User: The target is the ATP-dependent dethiobiotin synthetase BioD from Gammaproteobacteria.

Target sequence: MAGMILLGTEPKVGKTYISILLVQELKRLGCTPGYYKFAATGVRNLEQSEAALVSDACALDQELNEMIPYHYTVSEPVHLAARREQRFIKERVITERYAWNCATHNQMVVEGVGEIVSPLIMENNQVLFQEDLIFKLQLKIFLVIRMSASALSQSVLAVNYLKSISKSPAGIILNAYNDRNYAHRDSLDLIERCTQTPVIATVQKHQRRLSCRADLLSIINAPETGGFDSEA

Starting minibinder: NSSSKDKKGLDGPAFQLAKERWDALASQLREAREELARAGGDDPEIEARIAALLSQLAELRKYTKKNFKPATDDD

The predicted pose of the binder on its target:
Amino acid sequence: MAGMILLGTEPKVGKTYISILLVQELKRLGCTPGYYKFAATGVRNLEQSEAALVSDACALDQELNEMIPYHYTVSEPVHLAARREQRFIKERVITERYAWNCATHNQMVVEGVGEIVSPLIMENNQVLFQEDLIFKLQLKIFLVIRMSASALSQSVLAVNYLKSISKSPAGIILNAYNDRNYAHRDSLDLIERCTQTPVIATVQKHQRRLSCRADLLSIINAPETGGFDSEA
Amino acid sequence: NSSSKDKKGLDGPAFQLAKERWDALASQLREAREELARAGGDDPEIEARIAALLSQLAELRKYTKKNFKPATDDD
């Protein structure tokens, strides 16, 4: 019943690969996970999309059009690709297809489109941002950060933005993390302290499984917190 | 163009009932699996209940796929 969305702070942060590892982990934990992404751009067909990669790697029982309701050939941000192809996202299609998946899967992993702030429709008479769907579908946010010199700043800025719209992330996943690198370990500690958000998992380069730092099911199944005091 | 199967949309009471049934069965399955783990992983009554829940979930998934269709982008 719980749904989550992976948001990233930059292109190529590794959201698709993290989605695969997360779906695989949920299967190992006895869940029946499904994959979803609101739109894909720069693909000729769904067989060349993220859905095909996730479906093959995770042996999912979904049809590709159940995973991605909208795809565009143009390699542009979603709102612009939709404008160029003159085929606009209908919110009802996204929400109904998500609801259908929720009736056949007990955990939904949504891969975010674009970055933290991602317009889906930007027309004279209609504006829709990804965050509007995150609220409507009640998705928990997990933030994917690639380890780099800018990881702390990216984490702080992303978390502060999400807090400013009353949608604090439930956790952070660090990609390209090297647990033998002291600077990476220091950055992880700084990120947790500066964002007040737990780093729930790390992934090293070429790693085929999440290195979980927290009970994943407890985080996913926790009630939506609205200013709840988290005391030890 | 017109479907003779008469699949229903998702905004009616029949789909809502199917979704509620699914959520209830999935919750019971999670609880039974936790109960089995507490019992040491070897309890024939709990194992039978898990098998029955999995069978009911499979039947409900078939029913849902057969009888409902989400909105499409076809204009």
């Amino acid at each position: 019943m719980a749904g989550m969305i992976l948001l990233g702070t930059e292109p190529k942060v590794g959201k698709t690969y993290i989605s695969i590892l997360l779906v695989q982990e949920l299967k190992r934990l006895g869940c029946t996970p499904g994959y979803y992404k609101f739109a894909a751009t720069g693909v000729r067909n769904l067989e060349q999309s993220e859905a095909a990669l996730v479906s093959d790697a995770c042996a999912l029982d979904q049809e590709l059009n159940e995973m991605i309701p909208y795809h565009y050939t143009v390699s542009e941000p979603v709102h612009l690709a939709a404008r160029r192809e003159q085929r606009f996202i209908k919110e009802r299609v996204i929400t109904e297809r998500y609801a259908w998946n929720c009736a056949t899967h007990n955990q939904m992993v949504v891969e975010g489109v674009g970055e933290i702030v991602s317009p889906l429709i930007m027309e004279n008479n209609q504006v829709l941002f990804q965050e509007d769907l995150i609220f409507k579908l009640q998705l928990k946010i997990f933030l994917v950060i690639r380890m780099s010199a800018s990881a702390l700043s990216q984490s702080v800025l992303a978390v502060n933005y999400l807090k400013s719209i009353s949608k604090s992330p439930a956790g952070i996943i660090l990609n390209a993390y090297n647990d033998r690198n002291y600077a990476h370990r220091d950055s992880l500690d700084l990120i947790e302290r500066c964002t007040q958000t737990p780093v729930i998992a790390t992934v090293q380069k070429h790693q085929r499984r999440l290195s979980c730092r927290a009970d994943l099911l407890s985080i996913i199944n926790a009630p939506e917190t609205g200013g709840f005091d988290s005391e030890a | 163009n017109s479907s003779s199967k008469d699949k229903k949309g998702l905004d009616g009471p029949a789909f809502q009932l199917a979704k509620e049934r699914w959520d209830a069965l999935a919750s019971q399955l999670r609880e039974a699996r936790e109960e089995l783990a507490r019992a040491g992983g070897d309890d024939p009554e709990i194992e039978a209940r898990i098998a029955a829940l999995l069978s009911q979930l499979a039947e409900l998934r078939k029913y849902t796929k057969k009888n409902f269709k989400p909105a499409t982008d076809d204009d």

Model: All structures and binding outcomes here are predictions, with no experimental measurements behind them.

User: Suppose someone swaps L10I, K19A, P70L and A71D into the binder. Is that an upgrade for binding?

Model: No, a predicted downgrade, so the starting design remains the template, the best design so far. There, binder L10, P70 and A71 cover a helical patch formed by target E96, R97 and W100, while K19 touches target A103. The mutant has no reliable pose. An aspartate beside target E96 may be repelled, but any of the replacements could be responsible.

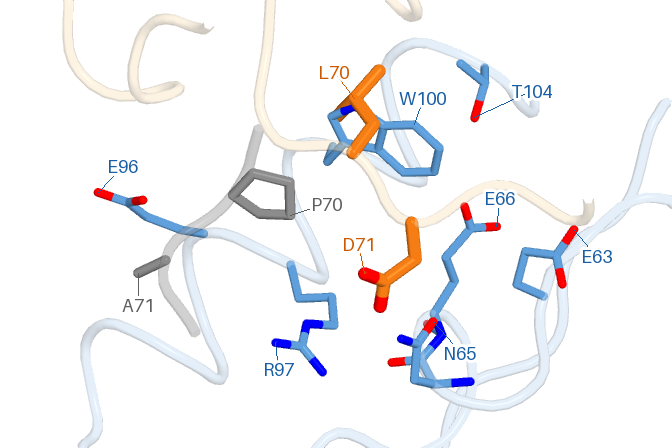
A71D and P70L overlaid on the template's pose near target E96, R97 and W100, with old side chains gray, new ones orange and target residues blue. In every panel, a dashed line is a polar contact in that particular model; the text follows the consensus of the predictions, so the two can differ.

User: Can you tell me whether L10M with K65W improves or worsens binding?

Model: The pair is predicted to worsen it and is dropped. Binder L10 and K65 both rest against target W100 in the template. A bulky tryptophan might crowd that spot, though the mutant's placement is too uncertain to tell.

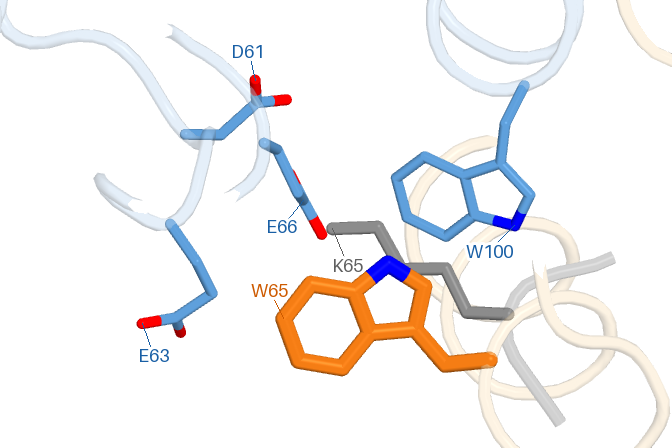
K65W with target D61, E66 and W100.

User: Is R61G an upgrade?

Model: No, more of a sidegrade in the predictions, so R61 stays. From the binder's second helix, it forms a salt bridge with target D61 and a hydrogen bond to the backbone of target T104. Glycine has no side chain for either, and the mutant cannot be placed confidently, so the contacts leave the tie unexplained.

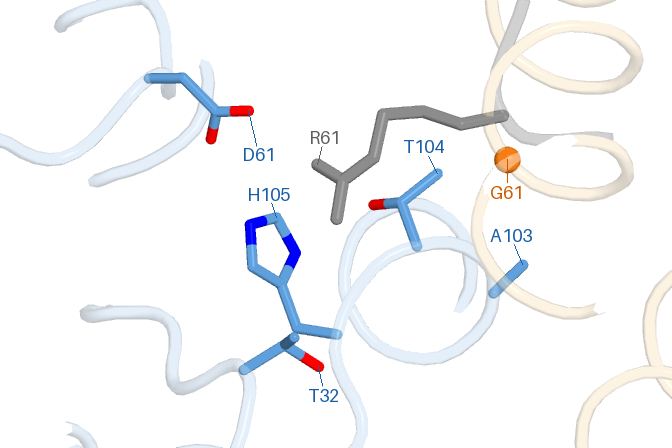
Binder R61G with target D61, T104 and H105.

User: What do L10Y, D11Q, K19Y and D23Y do to affinity for the target?

Model: They reduce predicted affinity, and the template stands. Binder D11 gives up the charge that pairs with target R92. Tyrosines arrive beside target W100 and A103, and at position 23, which only grazes target M1 and C102. Bulk or lost charge could be the trouble, but there is no dependable pose to check.

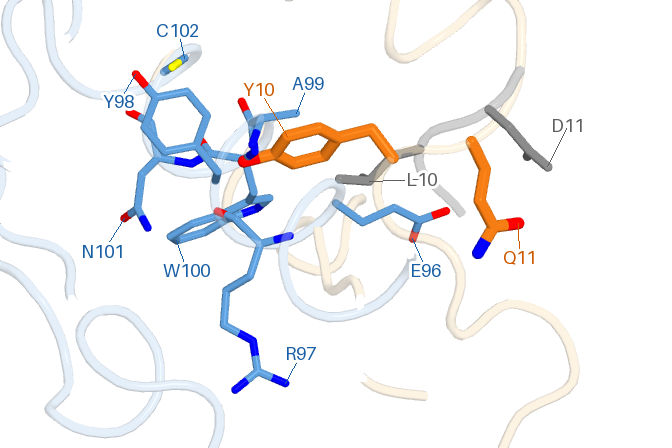
L10Y and D11Q overlaid on the template's pose near target E96, A99 and W100.

User: Would you expect D73W to help this binder engage the target?

Model: No, modelled engagement seems unaffected, and D73 stays. In the binder's tail, the aspartate hydrogen-bonds to target Y70 and forms a salt bridge with target R87. Tryptophan lies against both instead, so added packing may offset the lost polar interactions.

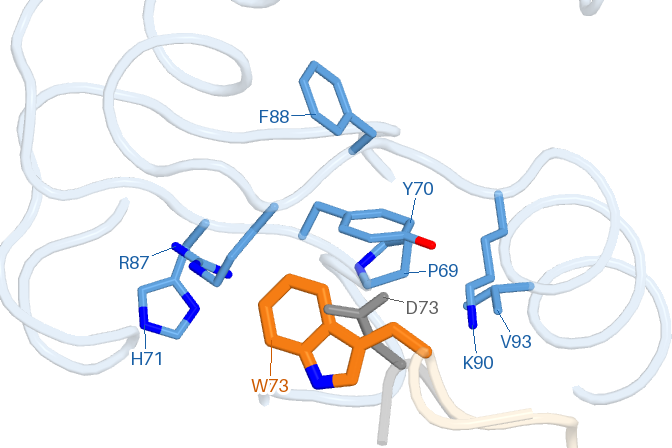
D73W with target Y70, R87 and K90.

User: Suppose someone swaps in L10V and D23Q. Would that be an upgrade?

Model: Yes, a large predicted upgrade, and this mutant becomes the template. In the binder's opening loop, the smaller valine keeps target E96 but lets go of W100. On the first helix, Q23 settles against target M1, which aspartate hardly reaches.

Elsewhere, binder F15, K19 and A26 gain contacts with target W100, C102 and N106, respectively. Some contacts go, including the hydrogen bonds from binder R33 to target G30 and from binder A71 to target R97. A longer, neutral residue at 23 may seat the helix better, but neither replacement is tested alone.

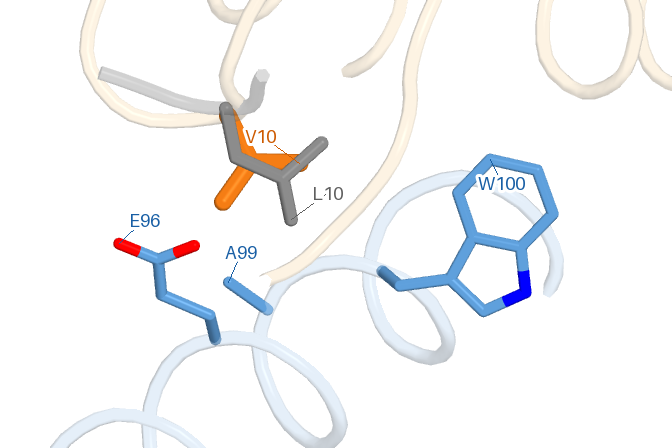
L10V with target E96, A99 and W100.

User: Do L29V, R61K, P70H and A71P together improve or worsen binding?

Model: They worsen predicted binding sharply, and the set is discarded. Binder V29 loses a marginal touch on target T32, K61 adds a salt bridge with target D61, and H70 hydrogen-bonds to target R97 but leaves E96. Proline at 71 has no amide hydrogen to donate, and the backbone bond to target E96 gives way to one with R97. Disturbing this loop's fit is a plausible cause.

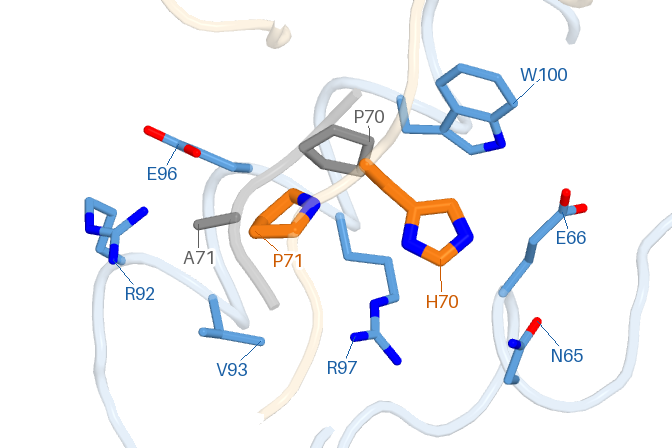
A71P and P70H with target V93, E96, R97 and W100.

User: Is A71L alone an upgrade?

Model: No, a large predicted downgrade, so alanine stays. Binder A71 nestles against target R92, V93 and E96, with its backbone hydrogen-bonded to E96. Leucine touches the same residues but loses that bond. The larger side chain probably holds the loop away from the target helix, and a new contact between binder W22 and target T32 does not compensate.

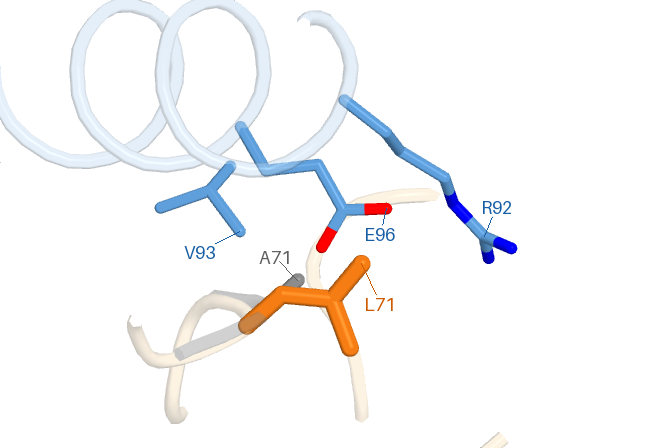
A71L with target R92, V93 and E96.

User: What happens to affinity with K19Q, Q23N, K65R and A71T?

Model: Computed affinity falls steeply, and none of them is kept. Binder Q19 preserves the contacts with target C102 and A103, as R65 does with target E66 and W100. The shorter N23, however, loses target M1. T71 hydrogen-bonds to target E96 but leaves R92, and its backbone bond moves to target R97. Positions 23 and 71 are therefore the likelier culprits.

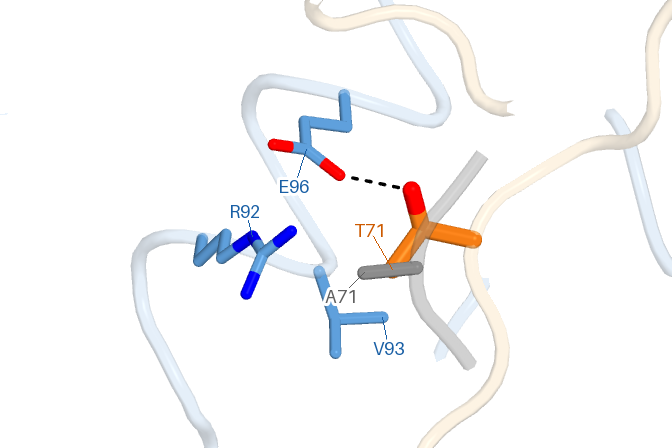
A71T with target R92, V93 and E96.

User: Would you expect R61K by itself to help engagement?

Model: Yes, it is predicted to help, and it joins the template. In the outgoing template, binder R61 only leans on target T104. Lysine keeps that contact, forms a salt bridge with target D61 and hydrogen-bonds to that residue's backbone. Its compact charged tip may fit here more easily. This also suggests that the earlier mutant containing R61K suffers from its other replacements.

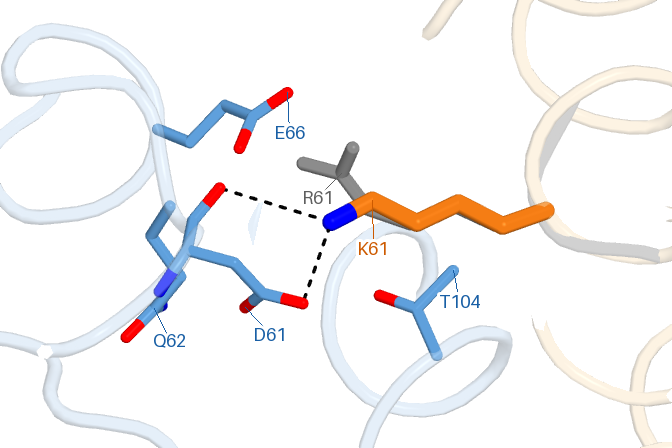
Binder R61K with target D61, E66 and T104.

User: Suppose F15I and A71W go in. Is that an upgrade for binding?

Model: No, a severe predicted downgrade, leaving the template unchanged. Binder F15 spreads its ring over target A99, W100 and A103, a surface isoleucine may cover poorly. Tryptophan also brings great bulk to position 71, where even leucine does badly. With no trustworthy pose for the mutant, both explanations remain inferences.

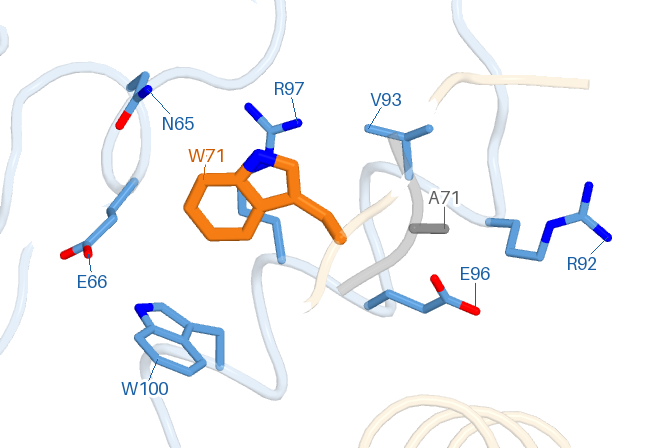
A71W with target R92, V93, E96 and R97.

User: Can you tell me whether D11N, K19A, S27E and T64I improve or worsen binding?

Model: They improve predicted binding, and all four enter the template. Binder D11 sits near the like charge of target E96, whereas neutral N11 hydrogen-bonds to it. A19 keeps target A103 but gives up C102, E27 loses a faint touch on target N106, and I64 offers target W100 a more hydrophobic neighbor than threonine. Relieved repulsion and better packing are both plausible, though no single replacement can take the credit.

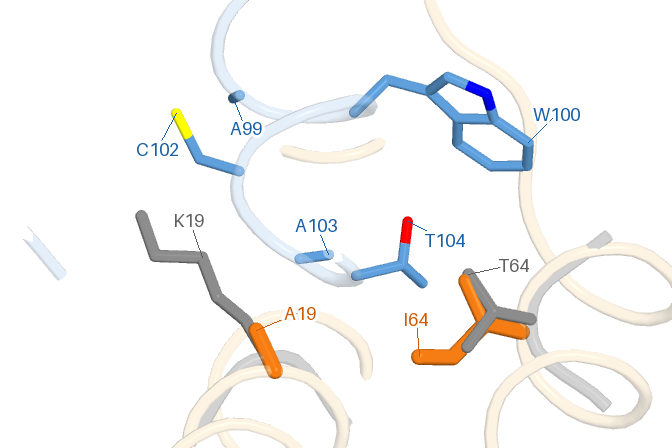
K19A and T64I with target W100, C102 and A103.

User: Is R30Q an upgrade?

Model: No, a major downgrade by prediction, so R30 stays. From the binder's first helix, arginine lies along target loop residues G30 and C31. Glutamine abandons them to hydrogen-bond with target N106. The long side chain's packing appears to be worth more than that new bond.

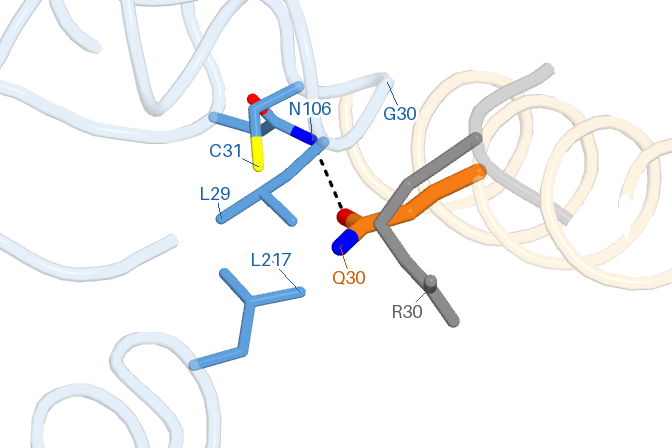
Binder R30Q with target G30, C31 and N106.

User: What does L17A do to affinity?

Model: It leaves predicted affinity about the same and is not adopted. Neither residue makes a lasting target contact from this spot on the binder's first helix, which probably explains the tolerance. A salt bridge appears between binder D73 and target R87 without evident benefit.

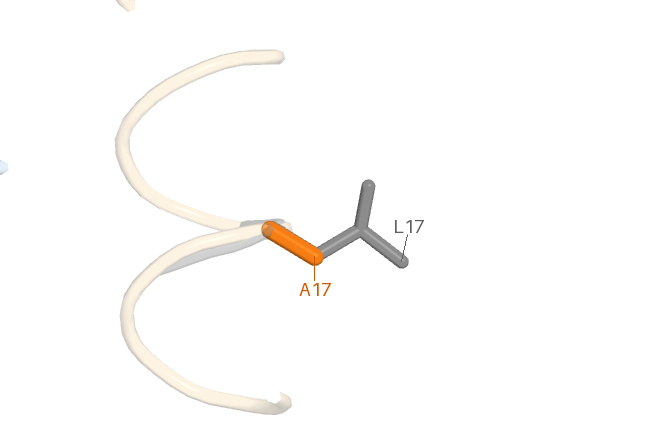
L17A, with no target residue close enough to be drawn.

User: Would you expect Q16I with R33V to help the binder engage?

Model: No, the pair is expected to hinder engagement badly, and the template holds. Binder position 16 has no stable target contact either way. V33 still touches target G30 but cannot make arginine's hydrogen bond to its backbone. Farther off, binder P70 loses target E96, and A71 loses both target R92 and its backbone bond to E96. These losses may account for the drop, but the two replacements are not separated.

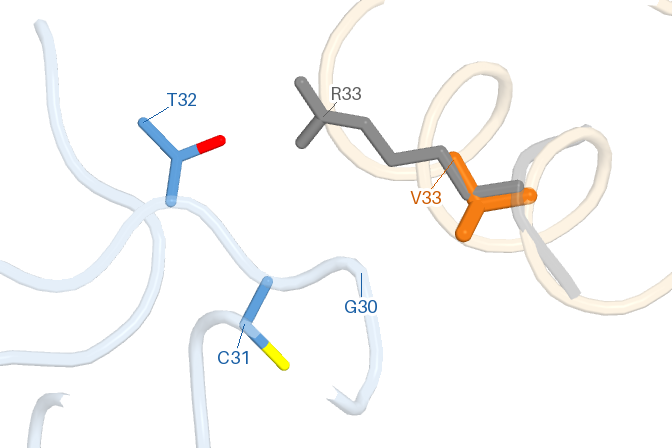
R33V with target G30, C31 and T32.

User: Which design comes out best overall?

Model: The one carrying L10V, D11N, K19A, D23Q, S27E, R61K and T64I. It is predicted to bind far better than the start, with a confidently modelled interface.

Final sequence: NSSSKDKKGVNGPAFQLAAERWQALAEQLREAREELARAGGDDPEIEARIAALLSQLAELKKYIKKNFKPATDDD

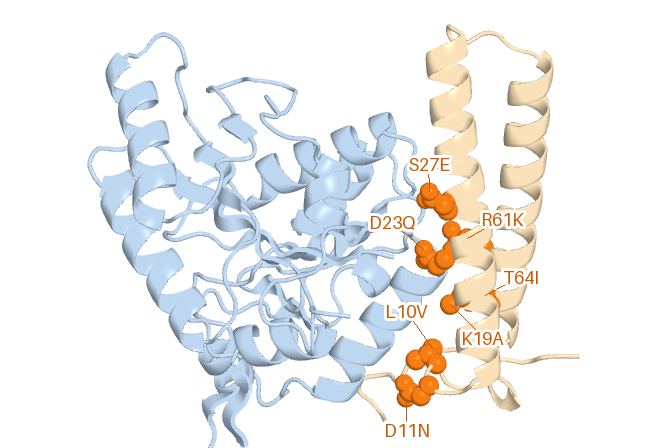
The whole final complex, with the target pale blue, the binder pale orange and side chains that differ from the start as orange spheres.

User: What does this target want from a binder?

Model: The predictions favor hydrophobic cover along the target helix bearing W100, A103 and T104, supplied by binder F15, A19, W22, I64 and P70. Beside target E96, they favor a compact V10, a neutral hydrogen-bonding N11 and a small A71 whose backbone can approach closely. Binder Q23 suits the end of that helix, where it hydrogen-bonds to the backbones of target C102 and H105. The preferences at 10, 11, 19, 23 and 64 rest on combined replacements, so they are less certain.

Around this core, the predictions favor long, basic side chains: binder K61 and K65 pair with target D61 and E66, while binder R30 and R33 reach the loop around target G30. They argue against shortening those arginines, placing negative charge beside target E96 and, most consistently, enlarging binder A71.